# Nanobody recognition of a helical face on a HEPN domain protein

The target, a bacterial HEPN domain-containing protein or one domain of it: MANKQNAIEWLKKGYHDLSSARLLYAADHYTDTIANDLQQAIEKILKSFLAYENREIKRTHNLIEIYELVTSHIQIEEHHVRILAIATAYHAKDRYPGPVDLPPKEQVKEVLDFGEALFSKVCGILDVDEKEII

The starting nanobody: QVQLVESGGGLVQAGGSLRLSCAASGFGFKILITYWYRQAPGKEREWVAAILAGRGTTRYADSVKGRFTISRDNAKNTVYLQMNSLKPEDTAVYYCNVYVKFSTGAVEEYWGQGTQVTVSA

The site lay mainly on two helical stretches of the target, I64 to L69 and E78 to A89, with nearby loops at its margins. The nanobody's CDR2 loop wrapped around target E68, while CDR1 and CDR3 met the second stretch. Numbering is sequential along each chain, rather than by an antibody scheme, and every substitution is in the nanobody. None of these nanobodies was made or assayed; all structures and effects on binding are predictions.

## The helical surface from V81 to A89

The first trial made I33L+Y99R. In the starting design, I33 rested against target I64, V81 and A85, and Y99 against target R82, A85 and I86. The variant was expected to be a weaker binder and had no dependable modelled pose. Arginine may have been ill suited to a mostly nonpolar patch beside the target's own positive R82, but the two substitutions were not separated.

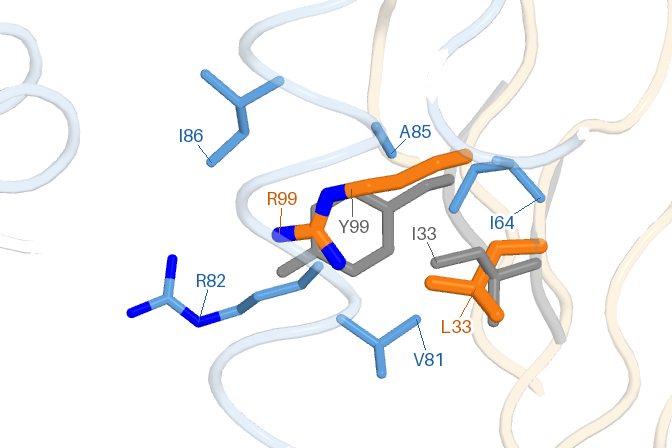
I33L+Y99R near target V81, R82 and A85, with old side chains gray, new ones orange and target residues blue. Each close-up shows one of several predicted models, with close polar atoms joined by dashes; a bond that most other predictions lack is treated as absent in the text.

Trial 2, V107W, enlarged a CDR3 valine that touched target A89. The prediction was a much weaker binder, one that could not be placed reliably. The indole ring was probably too bulky for the space against the helix.

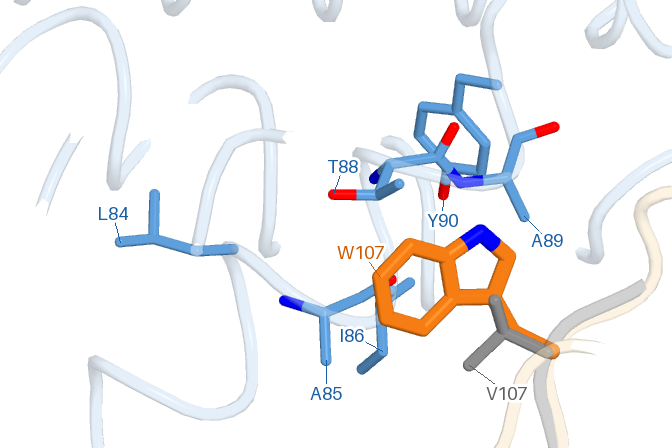
V107W, laid onto the earlier pose, near target A85, I86 and A89.

## CDR2 and the surroundings of E68

Trial 3 combined L52F+R55Y. L52 lay on target I64, Y67 and E68; binder R55 hydrogen-bonded to target E68 but sat near a like charge, the target's own R55. This variant was expected to be a stronger binder and became the best design so far. F52 additionally reached target V81, and Y55 spread over target E65, E68 and L69, although binder I33 and Y35 lost some contacts. Relief of repulsion and broader packing were both plausible causes.

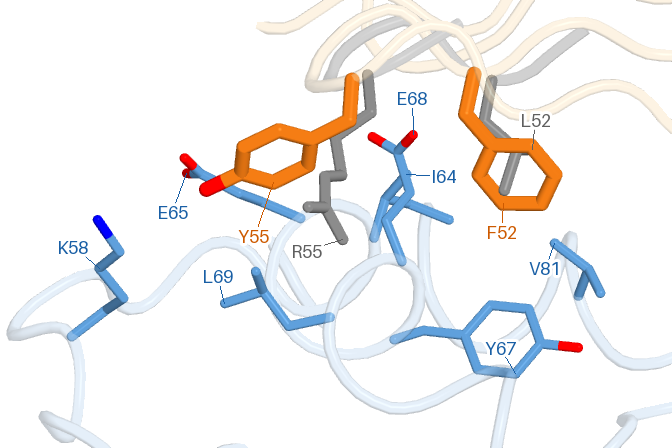
L52F+R55Y among target I64, E65, Y67, E68 and L69.

Y55F+Y99R+T104L followed in trial 4. Y55 covered target E65, E68 and L69, Y99 met target R82 and A85, and T104 had no lasting partner. A far weaker binder was expected, and its position on the target was uncertain. Y99R was shared with trial 1, casting suspicion on the arginine without isolating it.

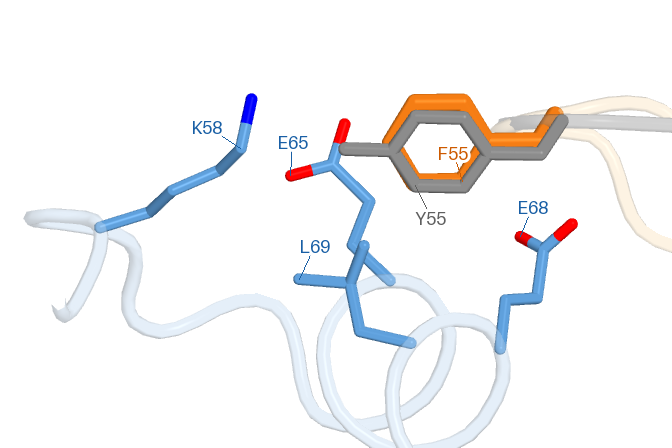
Y55F beside target E65, E68 and L69.

Trial 5 made I33L+Y55L+T104S, where I33 only grazed target V81, Y55 lay across target E65, E68 and L69, and T104 was free. The variant was expected to bind about as well as the best design so far and was not kept. L33 settled against target V81, while L55 retained target E68 and L69. An aliphatic side chain could apparently do much of the tyrosine's work, unless the other changes offset a loss.

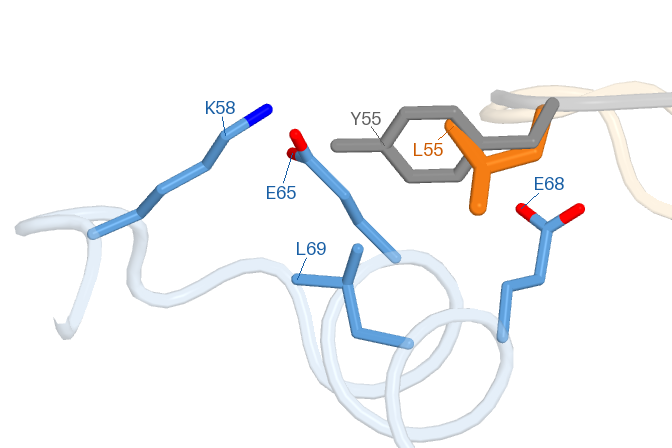
Y55L beside target E68 and L69.

In trial 6, F52L reversed an earlier substitution, removing the ring that touched target I64, Y67, E68 and V81. The result, expected to be a stronger binder, was carried forward. L52 gave up target V81, but binder I33 regained its packing on target I64, V81 and A85, suggesting that phenylalanine had crowded it. Only R55Y now differed from the start, so that substitution accounted for the predicted gain.

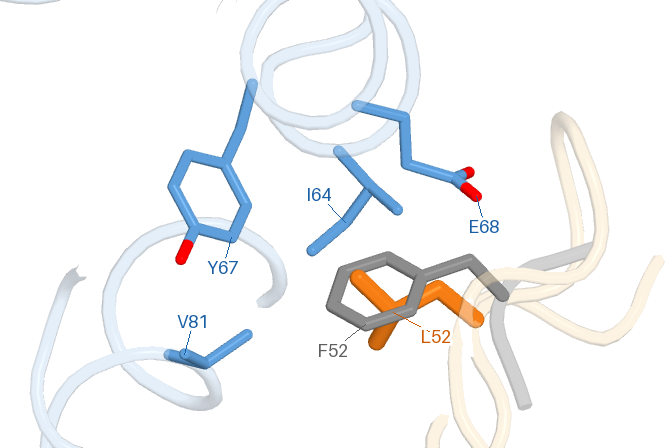
F52L among target I64, Y67, E68 and V81.

## The flanks at L69 and A89

Trial 7 introduced Y55F+Y99N+K101R. Y55 sat on target E65, E68 and L69, Y99 on target R82 and A85, and K101 formed a salt bridge with target D94. Together they gave what was expected to be a much weaker binder. F55 preserved the tyrosine's contacts, but N99 merely brushed target A85, and R101 skimmed target T88 without the salt bridge. The loss therefore probably arose in CDR3.

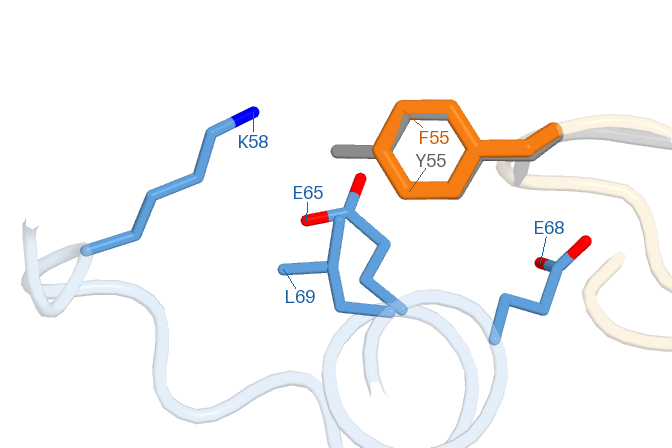
Y55F against target E65, E68 and L69.

A106R, in trial 8, replaced an alanine in faint contact with target A89. Predicted binding was essentially unchanged, and alanine stayed. R106 did form a salt bridge with target D101, but exposed ion pairs often barely repay the cost of shedding water and ordering a long side chain.

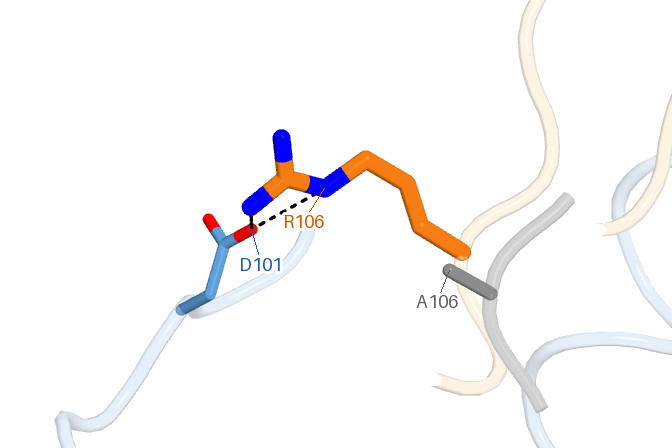
A106R with target D101.

Trial 9 joined Y55G+Y99F+A106Q, altering the tyrosine on target E65, E68 and L69, the tyrosine on target R82 and A85, and the alanine near target A89. This combination was expected to be a far weaker binder. F99 maintained its packing and Q106 made only glancing contacts, while G55 kept just a backbone hydrogen bond to target E68. The missing side chain at 55 was the likeliest cause.

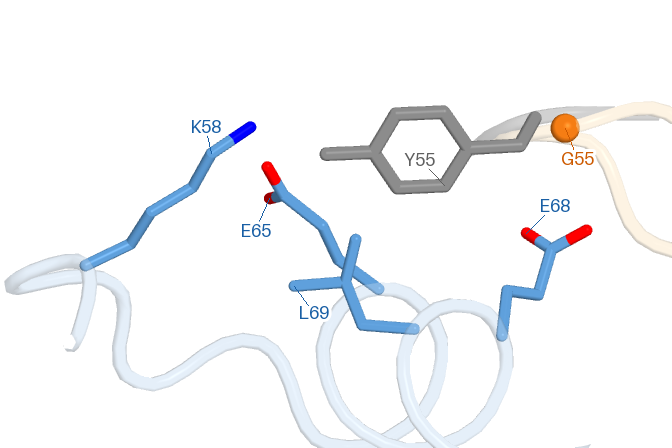
Y55G near target E65, E68 and L69.

Trial 10 made L52G+G105V+V107A. L52 had covered target I64, Y67 and E68, G105 had lightly touched target A89 and D94, and V107 had leaned on target A89. Again the expectation was a much weaker binder, with no trustworthy pose. Trimming two nonpolar side chains may have left gaps, and valine may have strained the loop at 105.

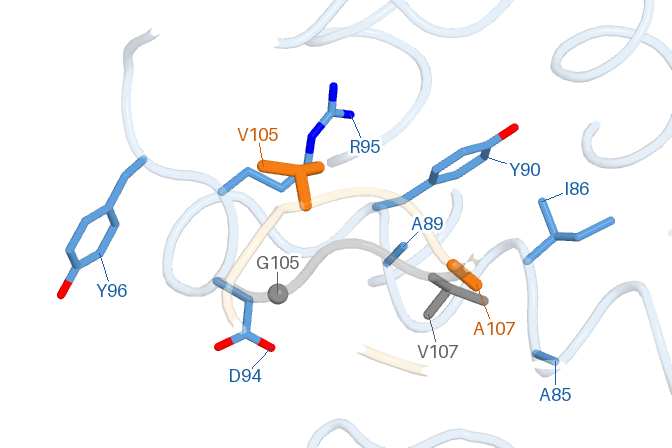
G105V+V107A, laid onto the earlier pose, near target A89 and D94.

## The helix from I64 to L69

L52I+Y55H, in trial 11, changed the leucine on target I64, Y67 and E68 and the tyrosine on target E65, E68 and L69. The pair was expected to make a far weaker binder. No reliable pose emerged, so contacts could not explain the result; isoleucine's different branching and histidine's smaller, more polar ring were both candidates.

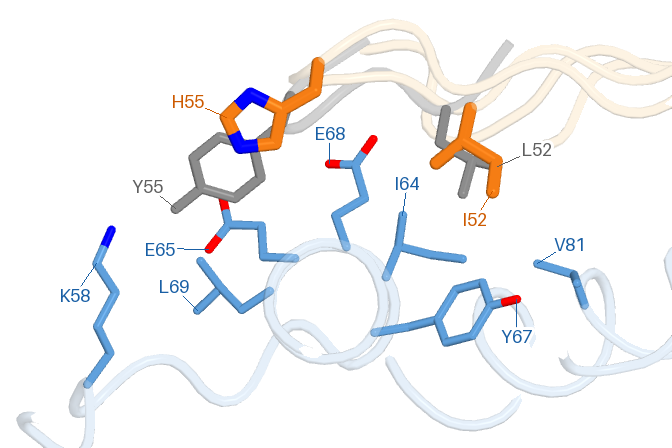
L52I+Y55H near target I64, Y67, E68 and L69.

Trial 12 tested Y55G alone, removing the ring from target E65, E68 and L69. By itself it produced what was expected to be a much weaker binder. The backbone hydrogen bond to target E68 survived, but the packing vanished, as did binder K101's distant salt bridge. This supported the reading of trial 9: the backbone could not stand in for a side chain here.

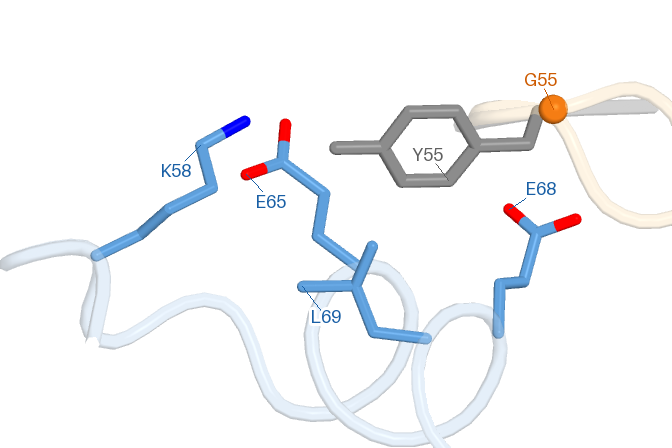
Y55G beside target E65, E68 and L69.

## The V81 patch and the D94 loop

Trial 13 made I33V+G105D. I33 lay on target I64, V81 and A85, and G105 just reached target A89 and D94. A weaker binder was expected. V33 scarcely met target A85, D105 touched target A92, and the bridge from binder K101 to target D94 disappeared. Valine was probably too short, although a new negative charge near target D94 may also have hurt.

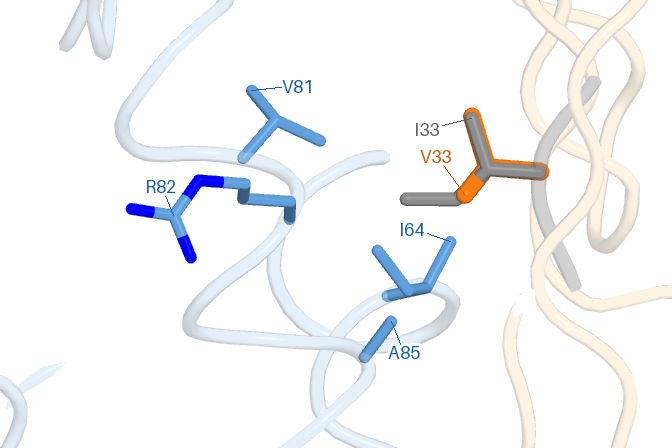
I33V near target I64, V81 and A85.

Trial 14 combined I33L+K101L+T104S. I33 had the same partners, K101 paired with target D94, and T104 grazed target D94, R95 and Y96. Expected to be a stronger binder, this variant became the best design so far. L33 packed against target V81 and R82, binder L32 gained target T88, and L101 and S104 made only slight contacts. Better seating of CDR1 may have helped, though no single substitution could be credited. The salt bridge was dispensable in this combination.

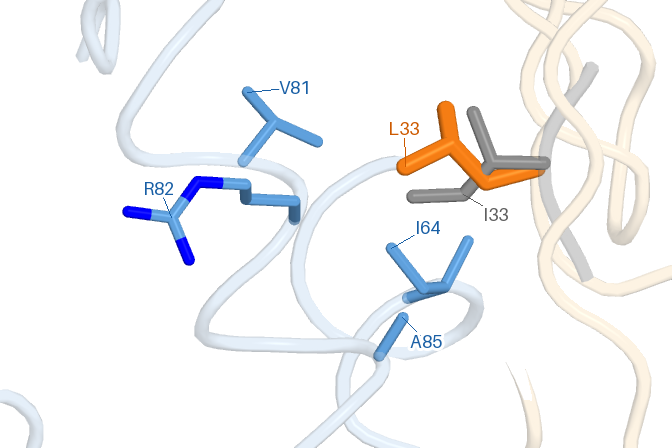
I33L among target I64, V81, R82 and A85.

## The CDR2 turn and its CDR1 neighbor

G56N, in trial 15, added a side chain to a glycine whose backbone hydrogen-bonded to target E68. The variant was expected to be neither a stronger nor a weaker binder, and glycine remained. N56 made the same bond and nothing more, consistent with a role played by the backbone.

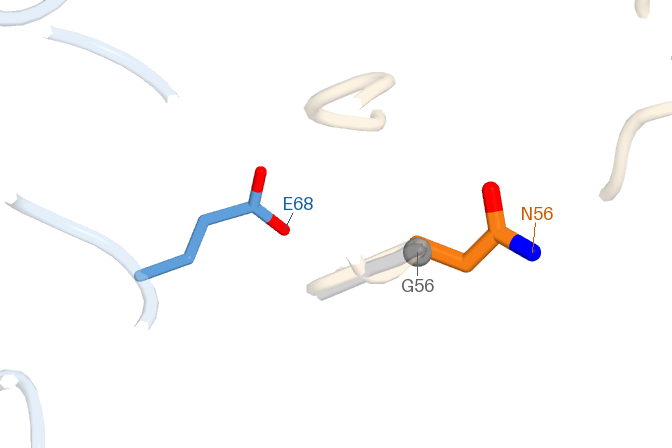
G56N beside target E68.

Trial 16 made L33A+Y55R. L33 rested on target V81 and R82, and Y55 now hydrogen-bonded to target K58 and E65 in addition to its packing. The prediction was for a far weaker binder without a well-defined pose. Alanine presumably left the V81 patch uncovered, while arginine restored a positive charge near target R55 and K58.

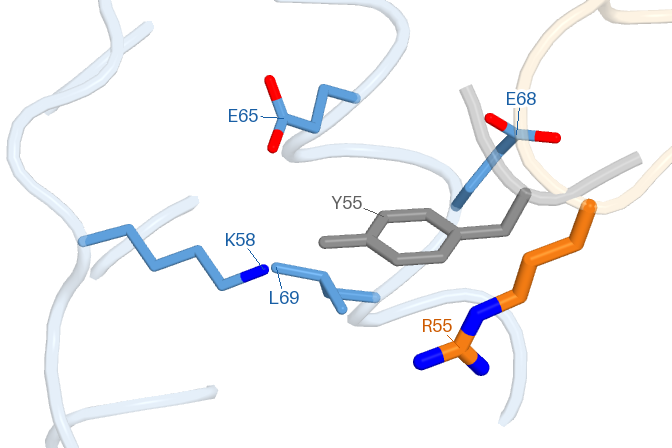
Y55R near target K58, E65, E68 and L69.

## What the target asks of a binder

The best design overall came from trial 14 and carried I33L+R55Y+K101L+T104S. It had a confidently modelled interface and was expected to be a much stronger binder than the start.

Its sequence: QVQLVESGGGLVQAGGSLRLSCAASGFGFKILLTYWYRQAPGKEREWVAAILAGYGTTRYADSVKGRFTISRDNAKNTVYLQMNSLKPEDTAVYYCNVYVLFSSGAVEEYWGQGTQVTVSA

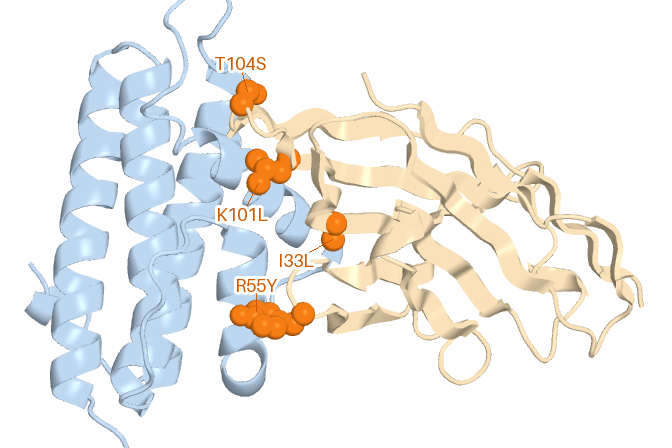
The final complex, with the target pale blue, the nanobody pale orange and the changed side chains as orange spheres.

The predictions favored a CDR2 that held target E68 through backbone hydrogen bonds from positions 54 to 57, with leucine at 52 against target I64 and Y67. Position 55 called for a sizable uncharged side chain over target L69, with tyrosine best supported. Along the second helix, the favored binder residues were leucine or isoleucine at 33 on target V81, an aromatic ring at 99 over target R82 and A85, and a compact valine at 107 on target A89. Binder Y35 and W47, never varied, added contacts around target E78.

The predictions disfavored glycine or arginine at 55, phenylalanine at 52 and tryptophan at 107. Less certainly, because other substitutions accompanied them, they argued against shortening 33 or 52 and against arginine or asparagine at 99. Well-fitted packing appeared to matter more to this target than salt bridges at the rim.